Mutating a minibinder against archease

The target was the bacterial protein archease.

Target sequence: MNKKYTVFDHTADLGVEIYGRDEKELFSNAAHAIFDIMTDINAVYTKVERDIHVEGSGLEDLLVNFLREILYLFNGEGLSLHNFLVSEMDSYHIKGTIRGEFFDPNRHRLNMEVKAVTYHRTEVKKGSHGWTALVIFDV

Starting binder sequence: MSPEELYRLFERKSEAALAALAEYERRYGRRGEFRERVERFLAAPRRMVEALRGSPYYDYALELYEAIRERLYRTLRR

In silico complex, binder last:
């Protein structure tokens, strides 16, 4: 599977389906998806690293909390993401490193603003051929 | 990005970040991790304010930043 995510629903909310061969890749691709939706992720250099640790009460809660942390780091601290490297995780926590740079309004174009990551219809499923997640963004 | 667009983005990002900080505090309390998060937040938006230097929006952005900073430090002192 070479596709990281697809988008559905376009008006008030944005639905995203994310794919991965395992849980670690699924979460790395989720981080890629939220940032690629907001800006051109290919224009983001890897000048800085930020370690994060996020907890949740299960994979769906963990995914929402993880994406909320990434969104907060962008909105609050100006950190743009190029990629996320998972160092360890299970159903209740994820540790890893954001590689990226601080937002540069002269080089980075904001294509869409994500206001919030919601719990609405959030789902993380394992199938016979890999993992799929569904998440809804408020835009 | 025009200076006006950048200022409006700074306003919206600030609102979103303040809401996220309040939610983080509600969920996890005001322990040491919250203080560190506030301090990192206050260090970072300065870059967006500085990007507006020389435009008509610089003073507005600086006033907004200083108001947020004062509000958050008052919260931390409680």
């Amino acid at each position: 599977m070479n596709k990281k995510y697809t988008v559905f629903d376009h008006t008030a909310d944005l639905g995203v389906e994310i794919y991965g061969r395992d849980e670690k890749e699924l979460f790395s691709n989720a981080a890629h998806a939220i940032f690629d939706i907001m800006t051109d992720i290919n224009a983001v250099y890897t000048k800085v690293e930020r370690d994060i640790h996020v907890e949740g009460s299960g994979l769906e809660d963990l995914l929402v909390n993880f994406l909320r942390e990434i969104l907060y780091l962008f909105n609050g601290e100006g950190l743009s993401l190029h990629n996320f490297l998972v160092s360890e995780m299970d159903s209740y926590h994820i540790k890893g490193t954001i590689r990226g740079e601080f937002f540069d309004p002269n080089r980075h174009r904001l294509n869409m603003e994500v206001k919030a990551v919601t719990y609405h219809r959030t789902e993380v499923k394992k199938g016979s051929h890999g993992w799929t997640a569904l998440v809804i963004f408020d835009v | 990005m025009s200076p006006e667009e950048l200022y409006r983005l700074f306003e919206r990002k600030s609102e979103a970040a303040l809401a996220a900080l309040a939610e983080y505090e509600r969920r996890y309390g005001r322990r040491g991790e919250f203080r560190e998060r506030v301090e990192r937040f206050l260090a970072a938006p300065r870059r967006m304010v500085e990007a507006l230097r020389g435009s008509p929006y610089y003073d507005y952005a600086l006033e907004l930043y200083e108001a947020i900073r004062e509000r958050l430090y008052r919260t931390l002192r409680r």

All structures and effects on binding here were computed, not measured, and reflect how a structure prediction model judged each interface.

The starting binder served as the reference until a design surpassed it. The first design combined K13V and A20S in helix 1. Lys13 had touched target Phe74 and Asn75, hydrogen bonding to the Phe74 backbone, while Ala20 had rested against target Tyr72. Predicted affinity fell sharply. The binder could not be placed reliably, and neither mutation could be blamed individually.

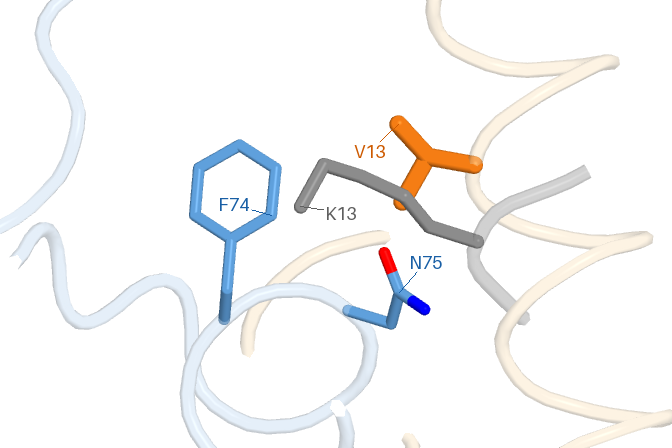
K13V near target Phe74 and Asn75, with the old side chain gray, the new one orange and target residues blue. Here and below, any dashes link polar atoms that lie close in one sampled model; only those that persist from model to model count as bonds in the text.

R40P replaced a helix 2 arginine that formed a salt bridge with target Glu77 but lay near the like charge of target Arg50. It was predicted to be severely damaging. No dependable complex emerged, plausibly because proline both removes the charge pair and disrupts helical hydrogen bonding.

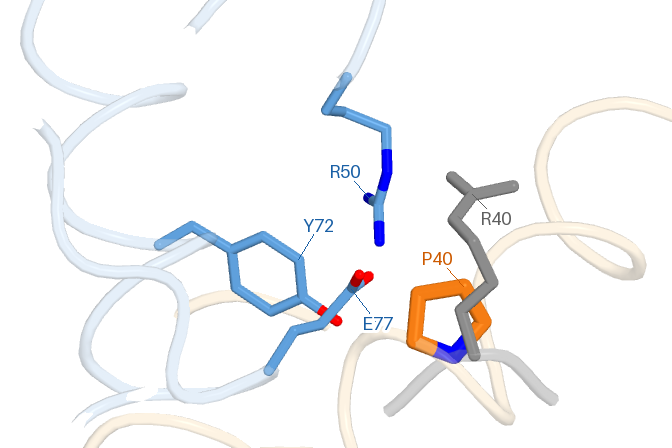
R40P laid onto the reference pose, with target Arg50, Tyr72 and Glu77.

L21F changed a helix 1 leucine that leaned on target Tyr72. The design underperformed in silico. Phe21 still met Tyr72, but binder Arg27 lost its hydrogen bond to target Asn65, suggesting that the larger ring disturbed the fit nearby.

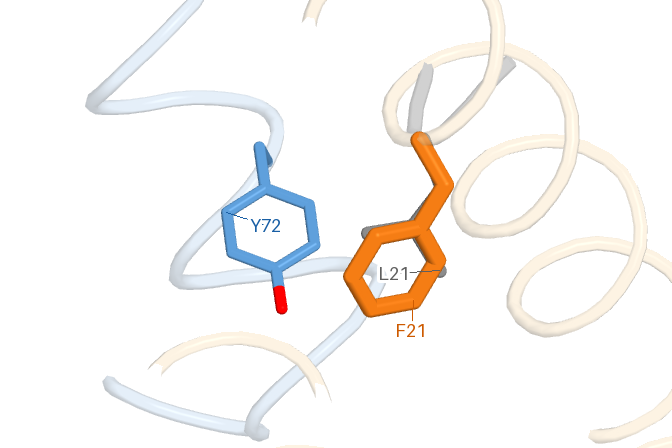
L21F beside target Tyr72.

R37M removed a helix 2 arginine that paired with target Glu69, touched target Tyr72 and hydrogen bonded to it through the binder backbone. This was computed to be highly unfavorable. The binding mode became uncertain, perhaps because methionine offers a long side chain but no charge to match Glu69.

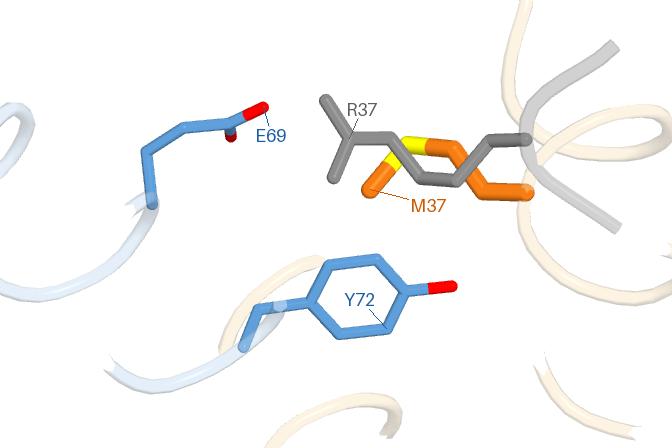
R37M with target Glu69 and Tyr72.

The next design joined K13R, at the contact with target Phe74 and Asn75, to R40V, at the salt bridge with target Glu77. Predicted affinity dropped steeply, leaving no trustworthy pose. Valine is uncharged and suits helices poorly, a possible cause that this pair alone could not establish.

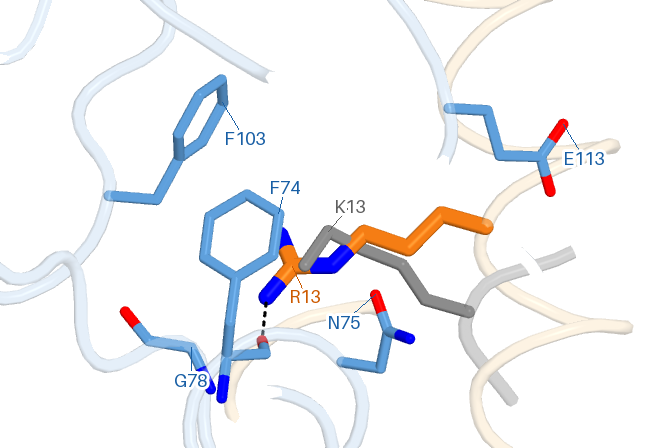
K13R among target Phe74, Asn75, Phe103 and Glu113.

A17G and E25D both altered helix 1, where Ala17 touched target Tyr72 and Glu25 had no consistent partner. Together they were predicted to diminish binding. Gly17 only grazed target Tyr72 and Gly76, and binder Arg27 lost its salt bridge to target Asp61. Removing the alanine methyl may have loosened both packing and helix, though E25D could have contributed.

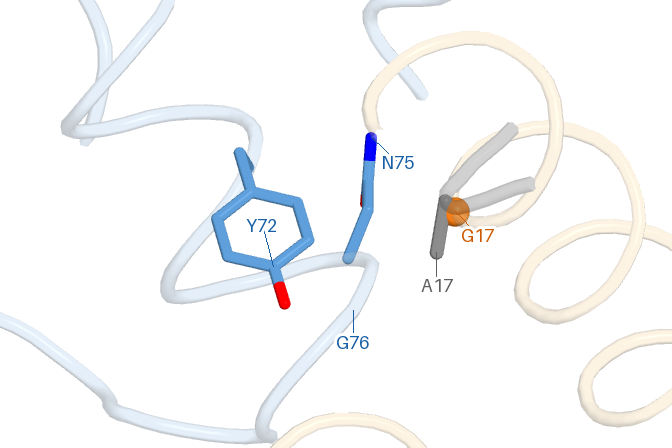
A17G near target Tyr72, Asn75 and Gly76.

A44Y enlarged a helix 2 alanine whose only partner was target Glu77. This design outperformed the start in silico and became the reference. Tyr44 lay across target Gly76, Glu77 and Gly78, and binder Arg40 gained contact with target Arg50. The ring probably covered surface that alanine could not reach.

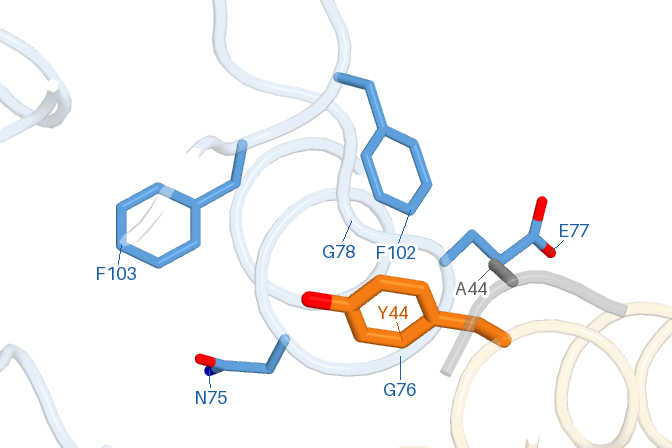
A44Y facing target Gly76, Glu77 and Gly78.

K13R was then made alone, replacing the lysine bonded to the target Phe74 backbone. It was predicted to be tolerated, with no clear gain, and was not kept. Arg13 touched target Phe74, Asn75 and Phe103 without that hydrogen bond, apparently an even trade. This cast suspicion on R40V in the earlier pair.

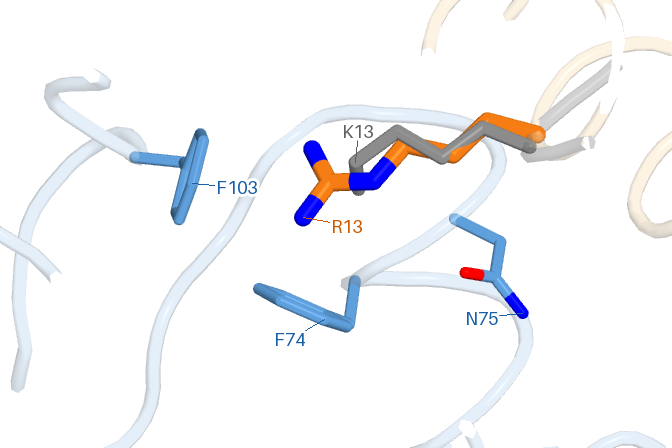
K13R with target Phe74, Asn75 and Phe103.

Y44N and A51L came together in helix 2. Tyr44 had covered target Gly76 through Gly78, whereas Ala51 had no lasting contact. Predicted affinity rose, and both mutations entered the reference. Asn44 touched target Gly76 and Glu77 and hydrogen bonded to the Gly76 backbone, while Leu51 reached target Pro105. The polar bond, the nonpolar contact or both could explain the gain.

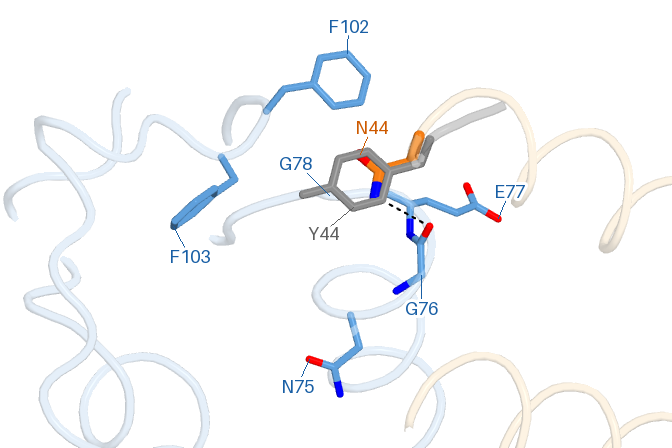
Y44N beside target Gly76, Glu77 and Gly78.

K13S shortened the lysine lying against target Phe74 and Asn75. Predicted affinity was essentially unchanged, so the reference stood. Ser13 reached only Asn75, but binder Met1 gained contact with target Phe103 and a backbone hydrogen bond to Pro105, and binder Ala17 met Asn75. These additions may have offset the loss.

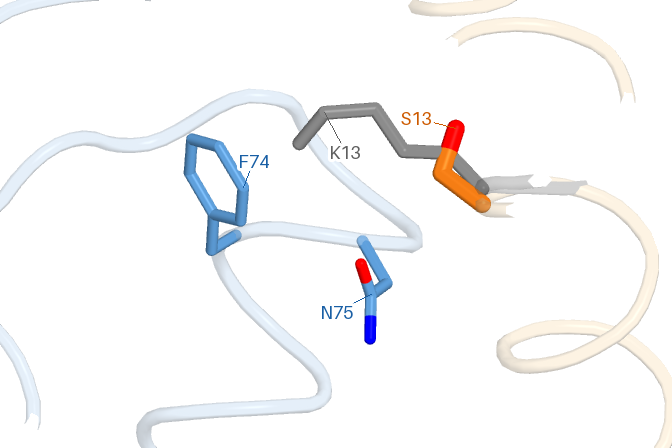
K13S near target Phe74 and Asn75.

N44F exchanged the asparagine bonded to the target Gly76 backbone for an aromatic residue. The design underperformed by a wide margin in silico. Phe44 touched target Glu77, Gly78 and Phe103, binder Phe41 moved from target Gly76 to Tyr72, and binder Ala20 and Leu21 lost Tyr72. Since tyrosine had been accommodated here, size alone seemed an unlikely cause. A ring without a polar group may have settled differently and shifted the helices.

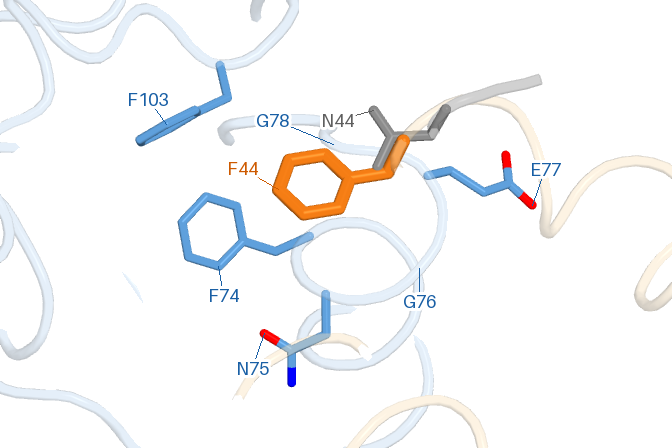
N44F with target Gly76, Glu77, Gly78 and Phe103.

Y7F and L9F modified helix 1, where Tyr7 had no regular target contact and Leu9 sat against target Phe103 and Leu110. The pair was computed to be neutral and was set aside. Phe7 stayed out of the interface, while Phe9 added target Phe74. Binder Lys13 gave up Phe74 for a salt bridge with target Glu113, so contacts seemed mainly to be redistributed.

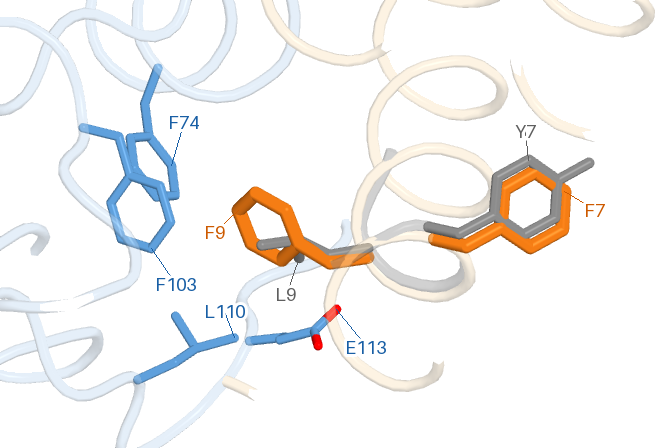
L9F and Y7F, with target Phe74, Phe103, Leu110 and Glu113.

A17E and R37Y changed two binder residues that touched target Tyr72, with Arg37 also bridging to target Glu69. The combination was predicted to be very damaging, and the binder's placement was unresolved. As with R37M, losing the charge opposite Glu69 was a plausible cause, though Glu17 might also have crowded Tyr72.

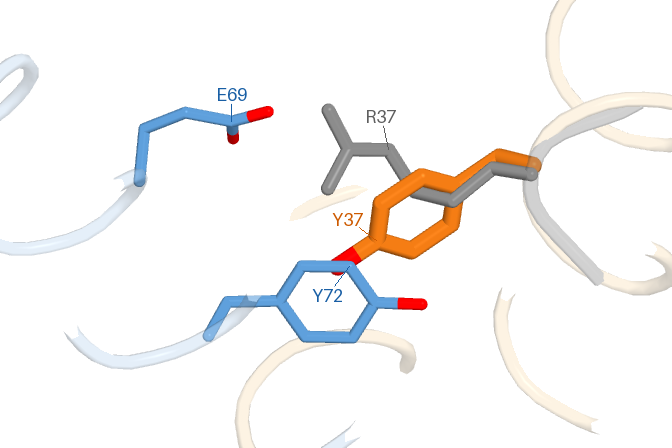
R37Y laid onto the reference pose, with target Glu69 and Tyr72.

K13M put an uncharged chain of similar length in place of the lysine at target Phe74 and Asn75. It was predicted to boost binding and was carried forward. Met13 kept both neighbors without the hydrogen bond, and binder Ala17 gained Asn75. Packing here apparently could do without a positive charge.

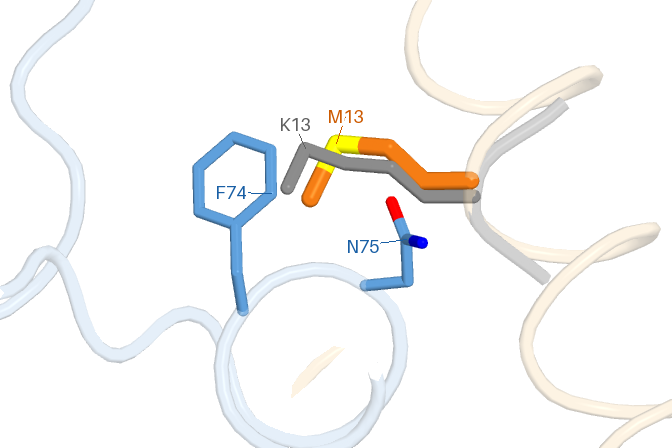
K13M beside target Phe74 and Asn75.

L9F was next paired with M13R. Leu9 had contacted target Phe103 and Leu110, and Met13 target Phe74 and Asn75. Predicted affinity fell. Phe9 added Phe74, Arg13 held only Asn75, and binder Ala16 lost Asn75, although binder Met1 reached Leu110. The two bulky replacements may have competed for room around Phe74.

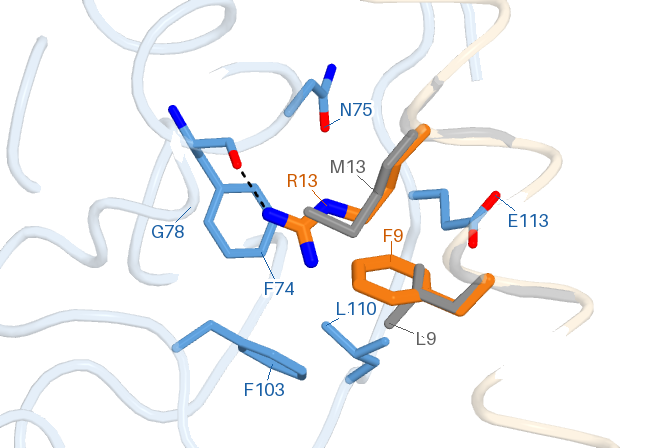
L9F and M13R among target Phe74, Asn75, Phe103 and Leu110.

Another design combined L9F, at target Phe103 and Leu110, with N44A, at the hydrogen bond to target Gly76. It was computed to be strongly unfavorable. Phe9 again added target Phe74, while Ala44 touched only target Glu77. Binder Met13, Ala16 and Ala17 lost target Phe74, Asn75 and Tyr72, respectively. The missing hydrogen bond and crowding by Phe9 could both have contributed.

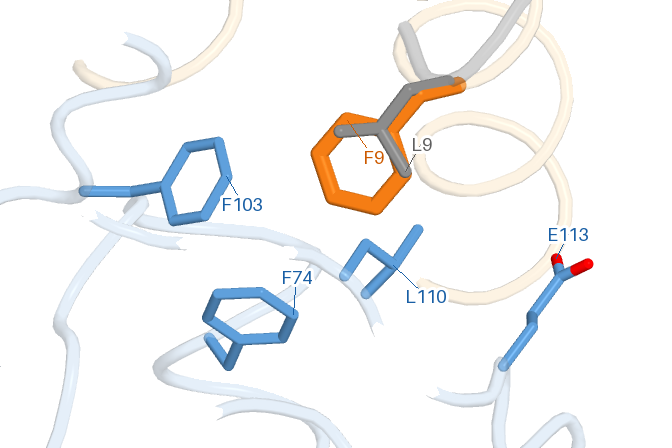
L9F near target Phe74, Phe103, Leu110 and Glu113.

M13R and P45S replaced the methionine against target Phe74 and Asn75 and a helix 2 proline that merely brushed target Gly76. The pair was predicted to be advantageous and became the reference. Arg13 added target Phe103, while Ser45 had no consistent partner. Binder Ala17 lost Asn75, and binder Arg37 stopped packing against target Tyr72. These contacts did not clearly explain the gain, but removing a proline may have relaxed helix 2.

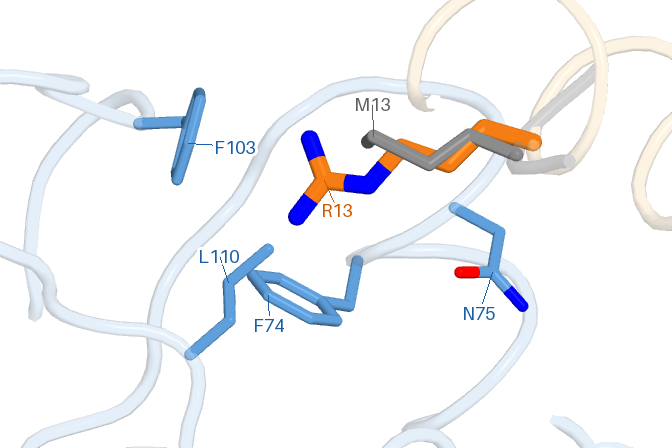
M13R with target Phe74, Asn75, Phe103 and Leu110.

R13M restored methionine where arginine had touched target Phe74, Asn75 and Phe103. Predicted affinity held about level, and Arg13 was retained. Met13 touched only Phe74 and Asn75, and binder Asn44 lost its hydrogen bond to target Gly76. Because either residue served about equally alongside Ser45, the preceding gain probably owed more to P45S.

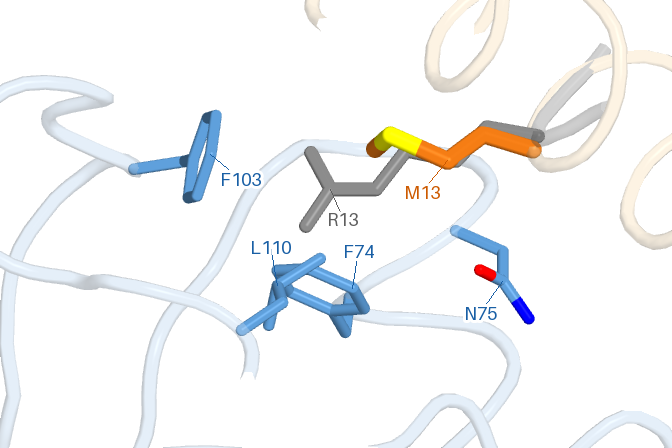
R13M with target Phe74, Asn75, Phe103 and Leu110.

The best design overall carried K13R, A44N, P45S and A51L. It far outperformed the starting binder in silico, and its interface was predicted with confidence.

Final binder sequence: MSPEELYRLFERRSEAALAALAEYERRYGRRGEFRERVERFLANSRRMVELLRGSPYYDYALELYEAIRERLYRTLRR

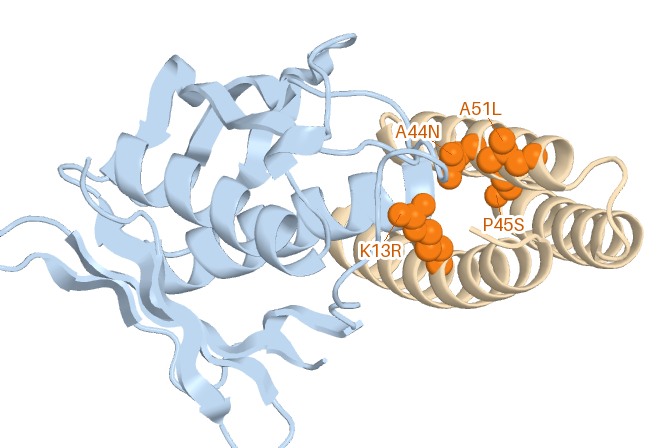
The final complex, with the target pale blue, the binder pale orange and side chains that differ from the start as orange spheres.

Against this target, the predictions favored arginines at binder positions 37 and 40, paired with target Glu69 and Glu77. Every design that replaced either was computed to be far worse. Around target Tyr72 they favored keeping binder Ala17, Ala20 and Leu21, although the alanines were only changed alongside other mutations. Binder leucines 6, 9 and 51 covered the nonpolar patch of target Phe103, Pro105 and Leu110.

At binder position 44 the predictions favored a side chain with a polar group that reached target Gly76, and at position 45 apparently serine over proline. Position 13 was more permissive, accepting lysine, arginine, serine or methionine against target Asn75, with methionine ahead of lysine and about level with arginine. The predictions argued against phenylalanine at 21 or 44, proline at 40, and phenylalanine at 9 together with arginine at 13 or alanine at 44.